# Side-chain changes in a minibinder directed at a MarR-type protein

The site addressed on this *Streptomyces* HTH marR-type domain-containing protein poses a problem of mixed chemistry. Nonpolar proline, leucine and valine side chains share the surface with arginines and glutamates, so a binder must exclude water from the former while leaving the latter solvated or paired.

Target sequence: MEPETFPEELADALVGVQRLIRRRLRREMPDPRLRGAEAELLRLVVTRPGVGISDAAKDLGLAANSVSTLVNQLARAGYLVRETDPADRRAARLLPTPAAGARLREWRRRRADLVRRQVSRLDEADREALHAAIPALRKLADALHEEAEES

Starting minibinder, 90 residues: SEDEVLEAGKTIKQVKEIGENAAEKVKERAPNLTKEDAQEEAREYLEDYLESQGVDAEKPSELMIFAKGFLYMNQEIDEIYAELKKEEQQ

Computed backbone of the complex, before any changes:
Amino acid sequence: MEPETFPEELADALVGVQRLIRRRLRREMPDPRLRGAEAELLRLVVTRPGVGISDAAKDLGLAANSVSTLVNQLARAGYLVRETDPADRRAARLLPTPAAGARLREWRRRRADLVRRQVSRLDEADREALHAAIPALRKLADALHEEAEES
Amino acid sequence: SEDEVLEAGKTIKQVKEIGENAAEKVKERAPNLTKEDAQEEAREYLEDYLESQGVDAEKPSELMIFAKGFLYMNQEIDEIYAELKKEEQQ
Repeated sequence: MEPETFPEELADALVGVQRLIRRRLRREMPDPRLRGAEAELLRLVVTRPGVGISDAAKDLGLAANSVSTLVNQLARAGYLVRETDPADRRAARLLPTPAAGARLREWRRRRADLVRRQVSRLDEADREALHAAIPALRKLADALHEEAEES
Repeated sequence: SEDEVLEAGKTIKQVKEIGENAAEKVKERAPNLTKEDAQEEAREYLEDYLESQGVDAEKPSELMIFAKGFLYMNQEIDEIYAELKKEEQQ
């Protein structure tokens, strides 16, 4: 009897699919390769402009000084700018540049193309099952996001 | 202050209005877009508009104008999607 394996199997499948997609995209994008933490920070800043270093560190599971190092690297590369938080002069807010937006847009587009190509090779039942799951996956993502902001 | 001048002769108030207007361009379609798609569409509009006003994305000194525009744009998009979620729960 295996009624309790679905959440674990779902988690494993999501991680596995994401890992394989990320590995393939890294190979297909010949620009200077960002380290994983740098890419995650860049995505965070593009989707949440104004995020502080402390909040970013919390999201990424990194120490604040490690995030500061990544910020310096990304700023030198032209992907983000930092500003002093008007409400707290010891705090920095992280803002994206057009280059950051362009990098995220290219990644999302290539990711969609890769997934579309692989999904087109699935049979109709599997394609329909994946399509039907999208709303539920969005609700799960929203719940995870809301829990992280409720403390 | 909102009267503070950024690069290229733009004030913070002007950039805020520009960012909010970009978010407004996706508001009507927002119920049919993911938040990420809305952000991407508004960001492209914002970039095109600022470039038409002479702001140069290739000049490091002018990047703060884009960056602040994206900040204000996303604040407005957050409000749009918060309102959509509230309506969905009714």

All complexes were modelled, and every binding outcome is a prediction drawn from those models, not a measurement. In the starting model, binder helix 2 faced target Arg105 and Arg108, while helix 3 lay across the target's strands and neighbouring loops. Each variant was built on and compared with the best design so far, termed the incumbent. All changes were made in the binder.

## 1. Leu71 to Thr

Leu71 to Thr was predicted to be highly unfavorable for binding. In the incumbent, this helix 3 leucine rested against target Pro49 and Leu95, whereas the variant could not be placed reliably on the target. Threonine is shorter, partly polar and less suited to a helix, so it probably covered this nonpolar patch poorly. Leu71 was retained.

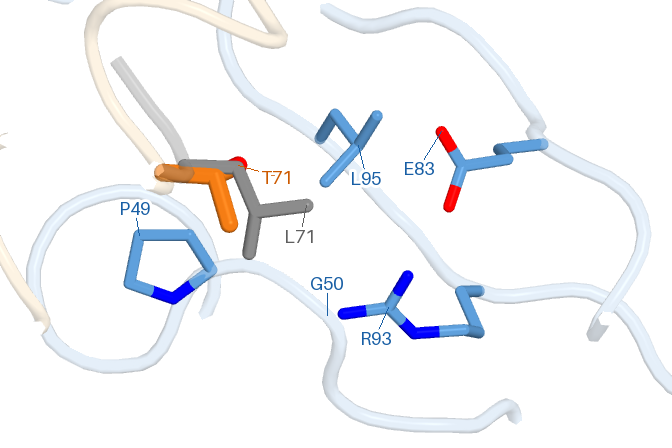
Leu71 to Thr, with the old side chain in gray, the new one in orange, and target Pro49, Gly50, Glu83, Arg93 and Leu95 in blue. Dashes in these pictures mark polar contacts in a single prediction; the description keeps to bonds found in a majority of the models.

## 2. Ala67 to Met

Carrying Ala67 to Met, the design was predicted to bind far more weakly than the incumbent. The alanine methyl group, on helix 3, had fitted against target Leu95, and no dependable binding mode emerged with methionine. Both residues are nonpolar, which suggests that the longer side chain lacked room. The change was rejected.

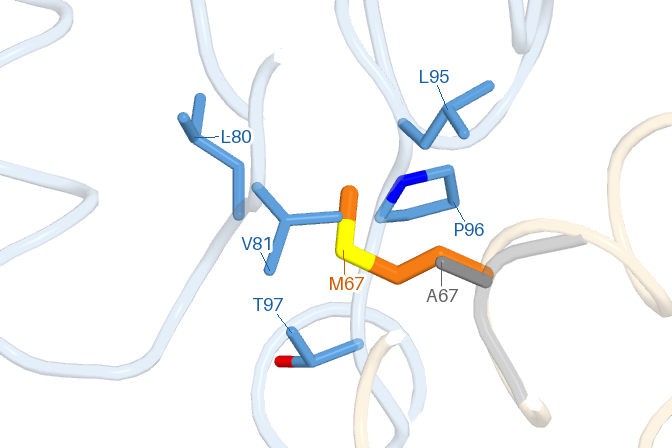
Ala67 to Met, superposed on the earlier design's pose, with target Leu80, Val81, Leu95, Pro96 and Thr97.

## 3. Phe70 to Gln

Phe70 to Gln was expected, from the modelling, to weaken the complex greatly. The ring had extended from helix 3 across target Pro96, Thr97 and Pro98; without it, the binder's position was uncertain. A flexible, polar amide was presumably a poor substitute for a broad aromatic face, which packs well against proline rings. Phe70 was kept.

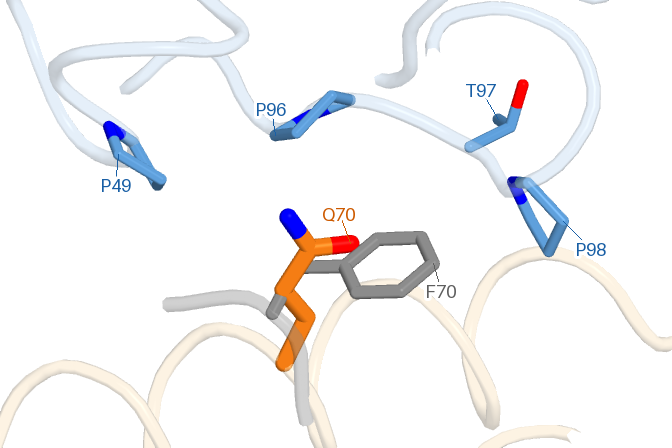
Phe70 to Gln beside target Pro49, Pro96, Thr97 and Pro98.

## 4. Lys68 to Tyr

The Lys68 to Tyr variant was computationally classified as affinity-reducing. On helix 3, the lysine had lain against target Glu83 and formed a salt bridge with it, despite the nearby positive charge of target Arg93. The variant gave no trustworthy pose. Neutral tyrosine would remove both attraction and repulsion, so the salt bridge may have mattered more, although ring bulk could also have contributed. The incumbent stood.

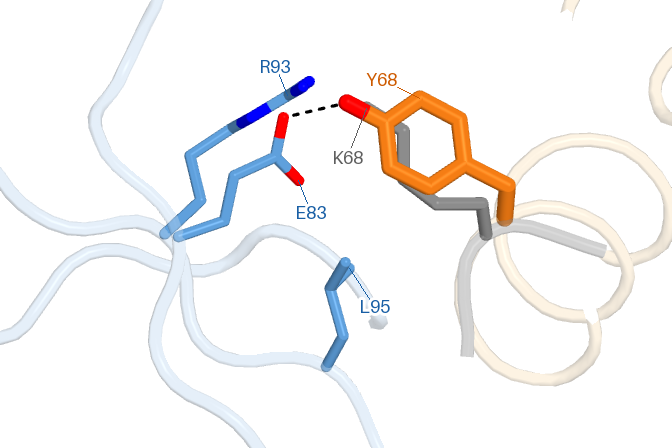
Lys68 to Tyr with target Glu83, Arg93 and Leu95.

## 5. Ala57 to Gly

Ala57 to Gly was computed to be strongly unfavorable for binding. This loop alanine had touched target Pro98, and the glycine variant had no well-defined placement. Deleting the methyl group both removes nonpolar surface and frees the backbone, either of which could account for the result. Alanine was retained.

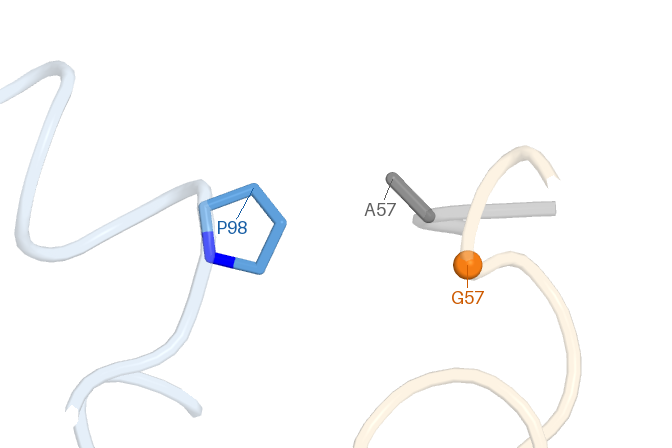
Ala57 to Gly, superposed on the earlier design's pose, beside target Pro98.

## 6. Met64 to Phe

With Met64 to Phe, the design was modelled as a weaker binder than the incumbent. The helix 3 methionine had contacted Val81 on a target strand, but the variant's contacts could not be assigned with confidence. Methionine can bend to follow a surface, and the rigid, wider ring may have been unable to do so. The change was discarded.

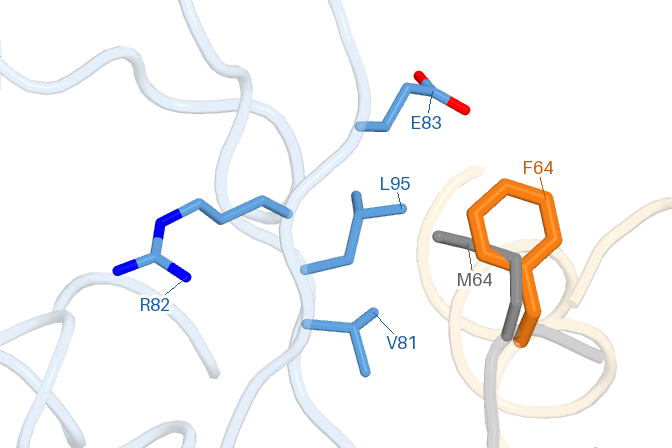
Met64 to Phe with target Val81, Arg82, Glu83 and Leu95.

## 7. Ala67 to Leu

Ala67 to Leu was predicted to destabilize the complex severely. As with methionine, replacing the alanine that met target Leu95 left no reliable pose. Both substitutes are hydrophobic and readily form helices, so size was the likely shared problem: helix 3 appeared to approach the target too closely here for a large side chain. Ala67 remained.

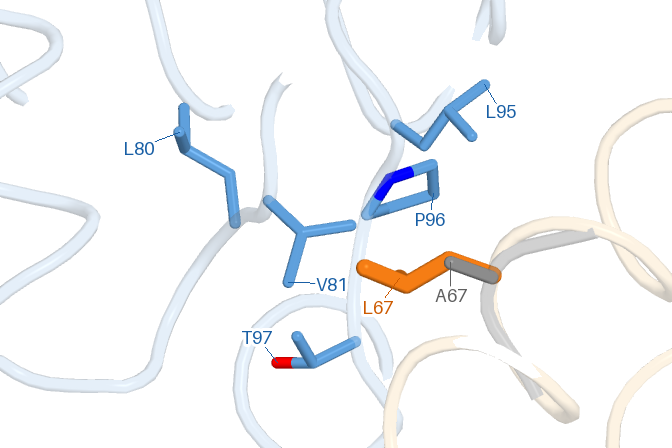
Ala67 to Leu, superposed on the earlier design's pose, with target Leu80, Val81, Leu95, Pro96 and Thr97.

## 8. Asp37 to Gln

The prediction classed Asp37 to Gln as affinity-enhancing. The helix 2 aspartate had formed a salt bridge with target Arg108, whereas glutamine made no persistent target contact. Elsewhere, binder Asn74 gained a hydrogen bond to the backbone of target Thr47.

The bridge may have been dispensable because binder Glu36 and Glu40 also paired with Arg108 in the starting model, and glutamine generally suits a helix better than aspartate. This variant became the incumbent.

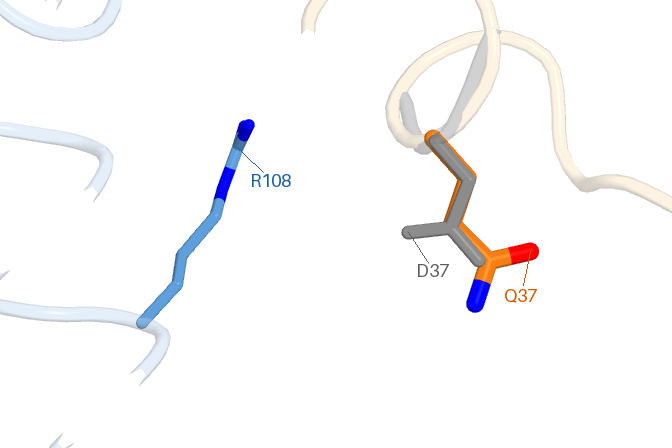
Asp37 to Gln beside target Arg108.

## 9. Arg29 to Lys

Arg29 to Lys was predicted to be essentially neutral for binding. Neither residue engaged the target consistently from this helix 1 position, and the positive charge was conserved. Binder Asn74 acquired a hydrogen bond to the backbone of target Val46, without evident benefit. The change was not carried forward.

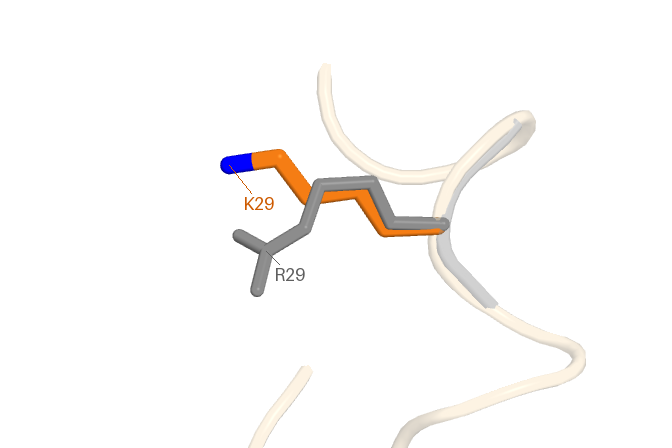
Arg29 to Lys, with the old binder superposed on the new pose and no target residue near enough to be drawn.

## 10. Glu20 to Gln and Glu58 to Lys

Carrying both Glu20 to Gln and Glu58 to Lys, the design was predicted to bind more strongly than the incumbent. Neither position 20 in helix 1 nor position 58 in the loop held a stable target contact before or after. Binder Glu36 lost a salt bridge to target Arg43, and binder Asn74 lost its hydrogen bond to the target Thr47 backbone.

These contacts did not explain the gain. The pair made the binder less negative, which might have eased repulsion within it, but neither change was tested alone. Both entered the incumbent.

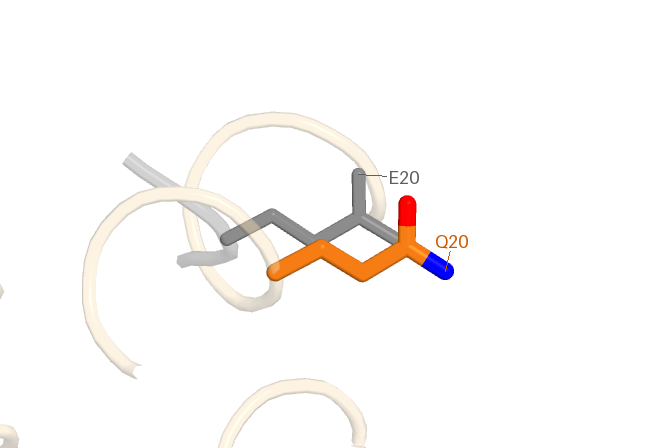
Glu20 to Gln, with no target residue near enough to be drawn.

## 11. Glu36 to Asp

Glu36 to Asp was expected to leave the strength of the complex about unchanged. In the incumbent, this helix 2 glutamate leaned on target Thr47. The shorter aspartate instead lay against target Arg108 and formed a salt bridge, while binder Asn74 regained its hydrogen bond to the target Thr47 backbone. The exchanged contacts were apparently of similar worth, and Glu36 was kept.

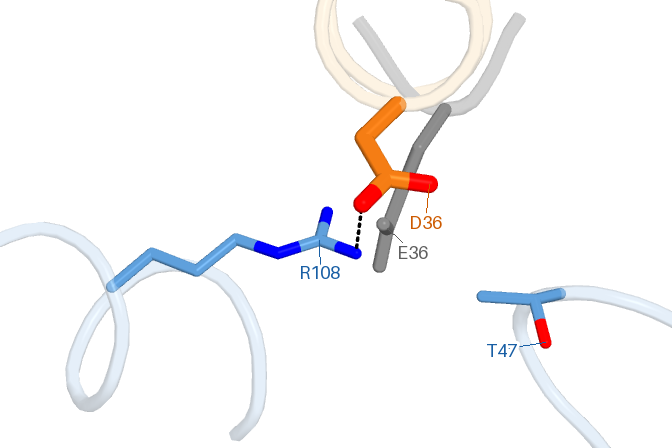
Glu36 to Asp with target Thr47 and Arg108.

## 12. Phe66 to His

The Phe66 to His variant was classified in the modelling as strongly affinity-reducing. Both rings reached target Pro98 from helix 3, but other contacts shifted. Binder Phe70 gained packing against target Val46 and Pro49. On binder helix 2, Glu36 lost its packing against target Thr47, Gln39 its hydrogen bond to that residue's backbone, and Glu44 its packing against target Arg105.

The smaller, more polar ring may have changed how the binder was seated even though the local contact survived. Phe66 was retained.

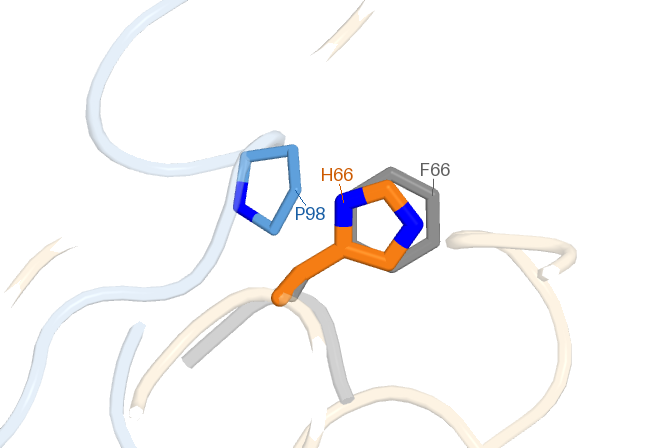
Phe66 to His beside target Pro98.

## 13. Arg43 to Leu

Changing binder Arg43 to Leu was computed to be very unfavorable for binding. The helix 2 arginine had only grazed target Val46 and Gly101, yet the variant could not be positioned with any certainty. Such light contacts did not account for so large an effect, although the reach or polar tip of arginine may have mattered. The incumbent was unchanged.

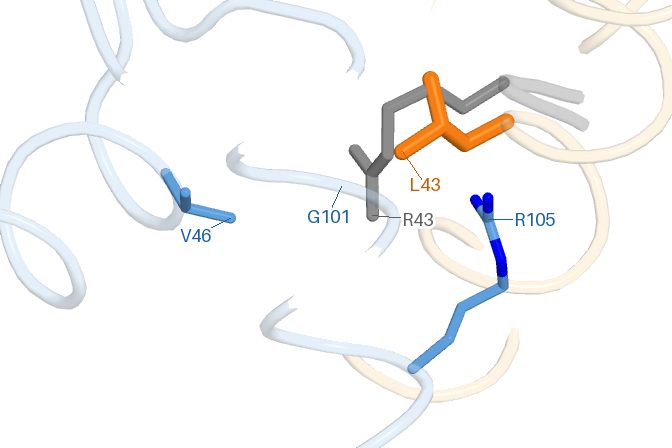
Binder Arg43 to Leu with target Val46, Gly101 and Arg105.

## 14. Glu47 to Val

With Glu47 to Val, the design was modelled as a stronger binder than the incumbent. Both side chains met target Pro98 from helix 2, and binder Asn74 recovered its hydrogen bond to the target Thr47 backbone. Proline offers a carboxylate no charged partner, so valine plausibly covered the ring at a lower cost in desolvation. The change was adopted.

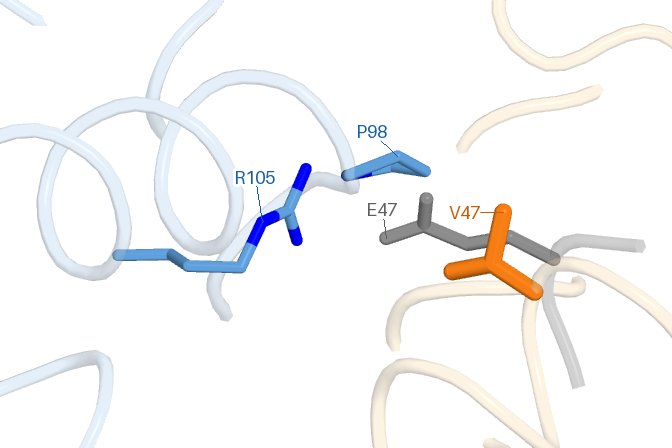
Glu47 to Val with target Pro98 and Arg105.

## 15. Arg43 to Thr

Binder Arg43 to Thr was expected to weaken the complex substantially. In this incumbent, the arginine rested on target Gly101, close to the like charge of target Arg108. Threonine made no lasting target contact. Binder Glu36 and Gln39 also lost their respective packing and backbone hydrogen bond with target Thr47, and binder Glu44 lost its salt bridge to target Arg105.

Any relief of repulsion was apparently outweighed by looser contact along helix 2. Arginine was kept.

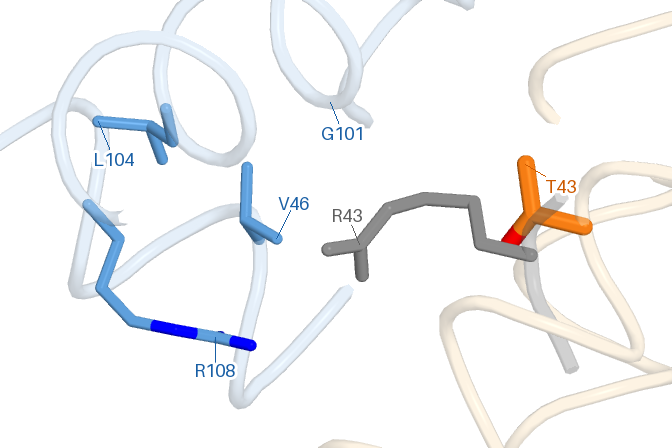
Binder Arg43 to Thr with target Val46, Gly101, Leu104 and Arg108.

## 16. Arg43 to Gln

Binder Arg43 to Gln was classed as reducing the predicted affinity. Glutamine gave up the arginine's contact with target Gly101, avoided its repulsion from Arg108 and hydrogen-bonded to target Arg105. Binder Asn74 gained a hydrogen bond to the target Val46 backbone.

The setback was milder than those of leucine and threonine against their incumbents, suggesting that a fairly long side chain with a polar end partly replaced arginine. The change was not adopted.

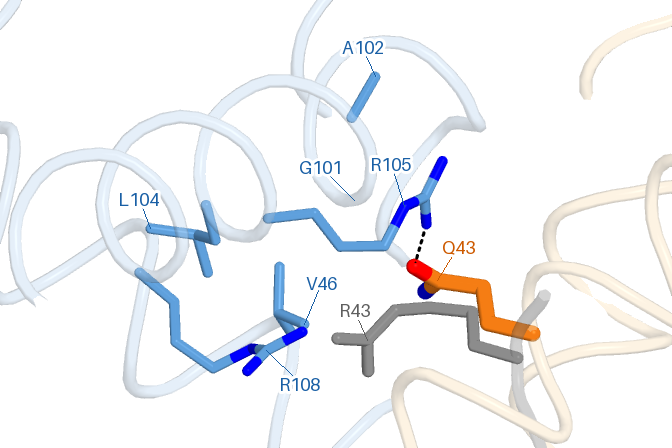
Binder Arg43 to Gln with target Val46, Gly101, Ala102, Leu104, Arg105 and Arg108.

## Final design and preferences of the target

The best design was variant 14, which combined Glu20 to Gln, Asp37 to Gln, Glu47 to Val and Glu58 to Lys. It was predicted to bind far better than the starting design, and its interface was modelled with confidence.

Final sequence: SEDEVLEAGKTIKQVKEIGQNAAEKVKERAPNLTKEQAQEEAREYLVDYLESQGVDAKKPSELMIFAKGFLYMNQEIDEIYAELKKEEQQ

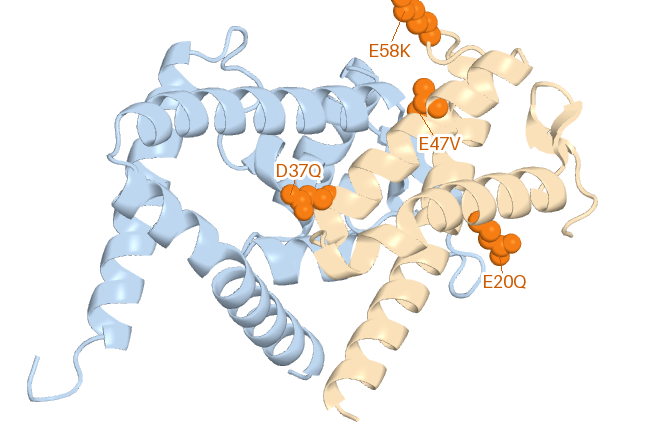
The whole final complex, with the target in pale blue, the binder in pale orange and the side chains that differ from the start as orange spheres.

The predictions favored a closely fitted nonpolar core. Binder Val47, Ala57, Phe66 and Phe70 gathered around target Pro98, Leu71 covered target Pro49 and Leu95, small Ala67 sat against Leu95, and flexible Met64 met target Val81. They disfavored the polar replacements at binder positions 66, 70 and 71, added bulk at 67, a phenyl ring at 64 and glycine at 57.

Around that core, the models preferred binder Lys68 opposite target Glu83, a long arginine at binder position 43, and glutamine over aspartate at 37. They also retained salt bridges from binder Glu36 and Glu40 to target Arg108, Glu44 to target Arg105, and Lys85 to target Glu146, along with hydrogen bonds from binder Gln39 and Asn74 to the target Thr47 backbone. Of these latter positions only 36 was varied, and it accepted either acid. Overall, the predictions favored nonpolar side chains against the target's prolines, and argued against removing a charged residue merely because a like charge lay nearby.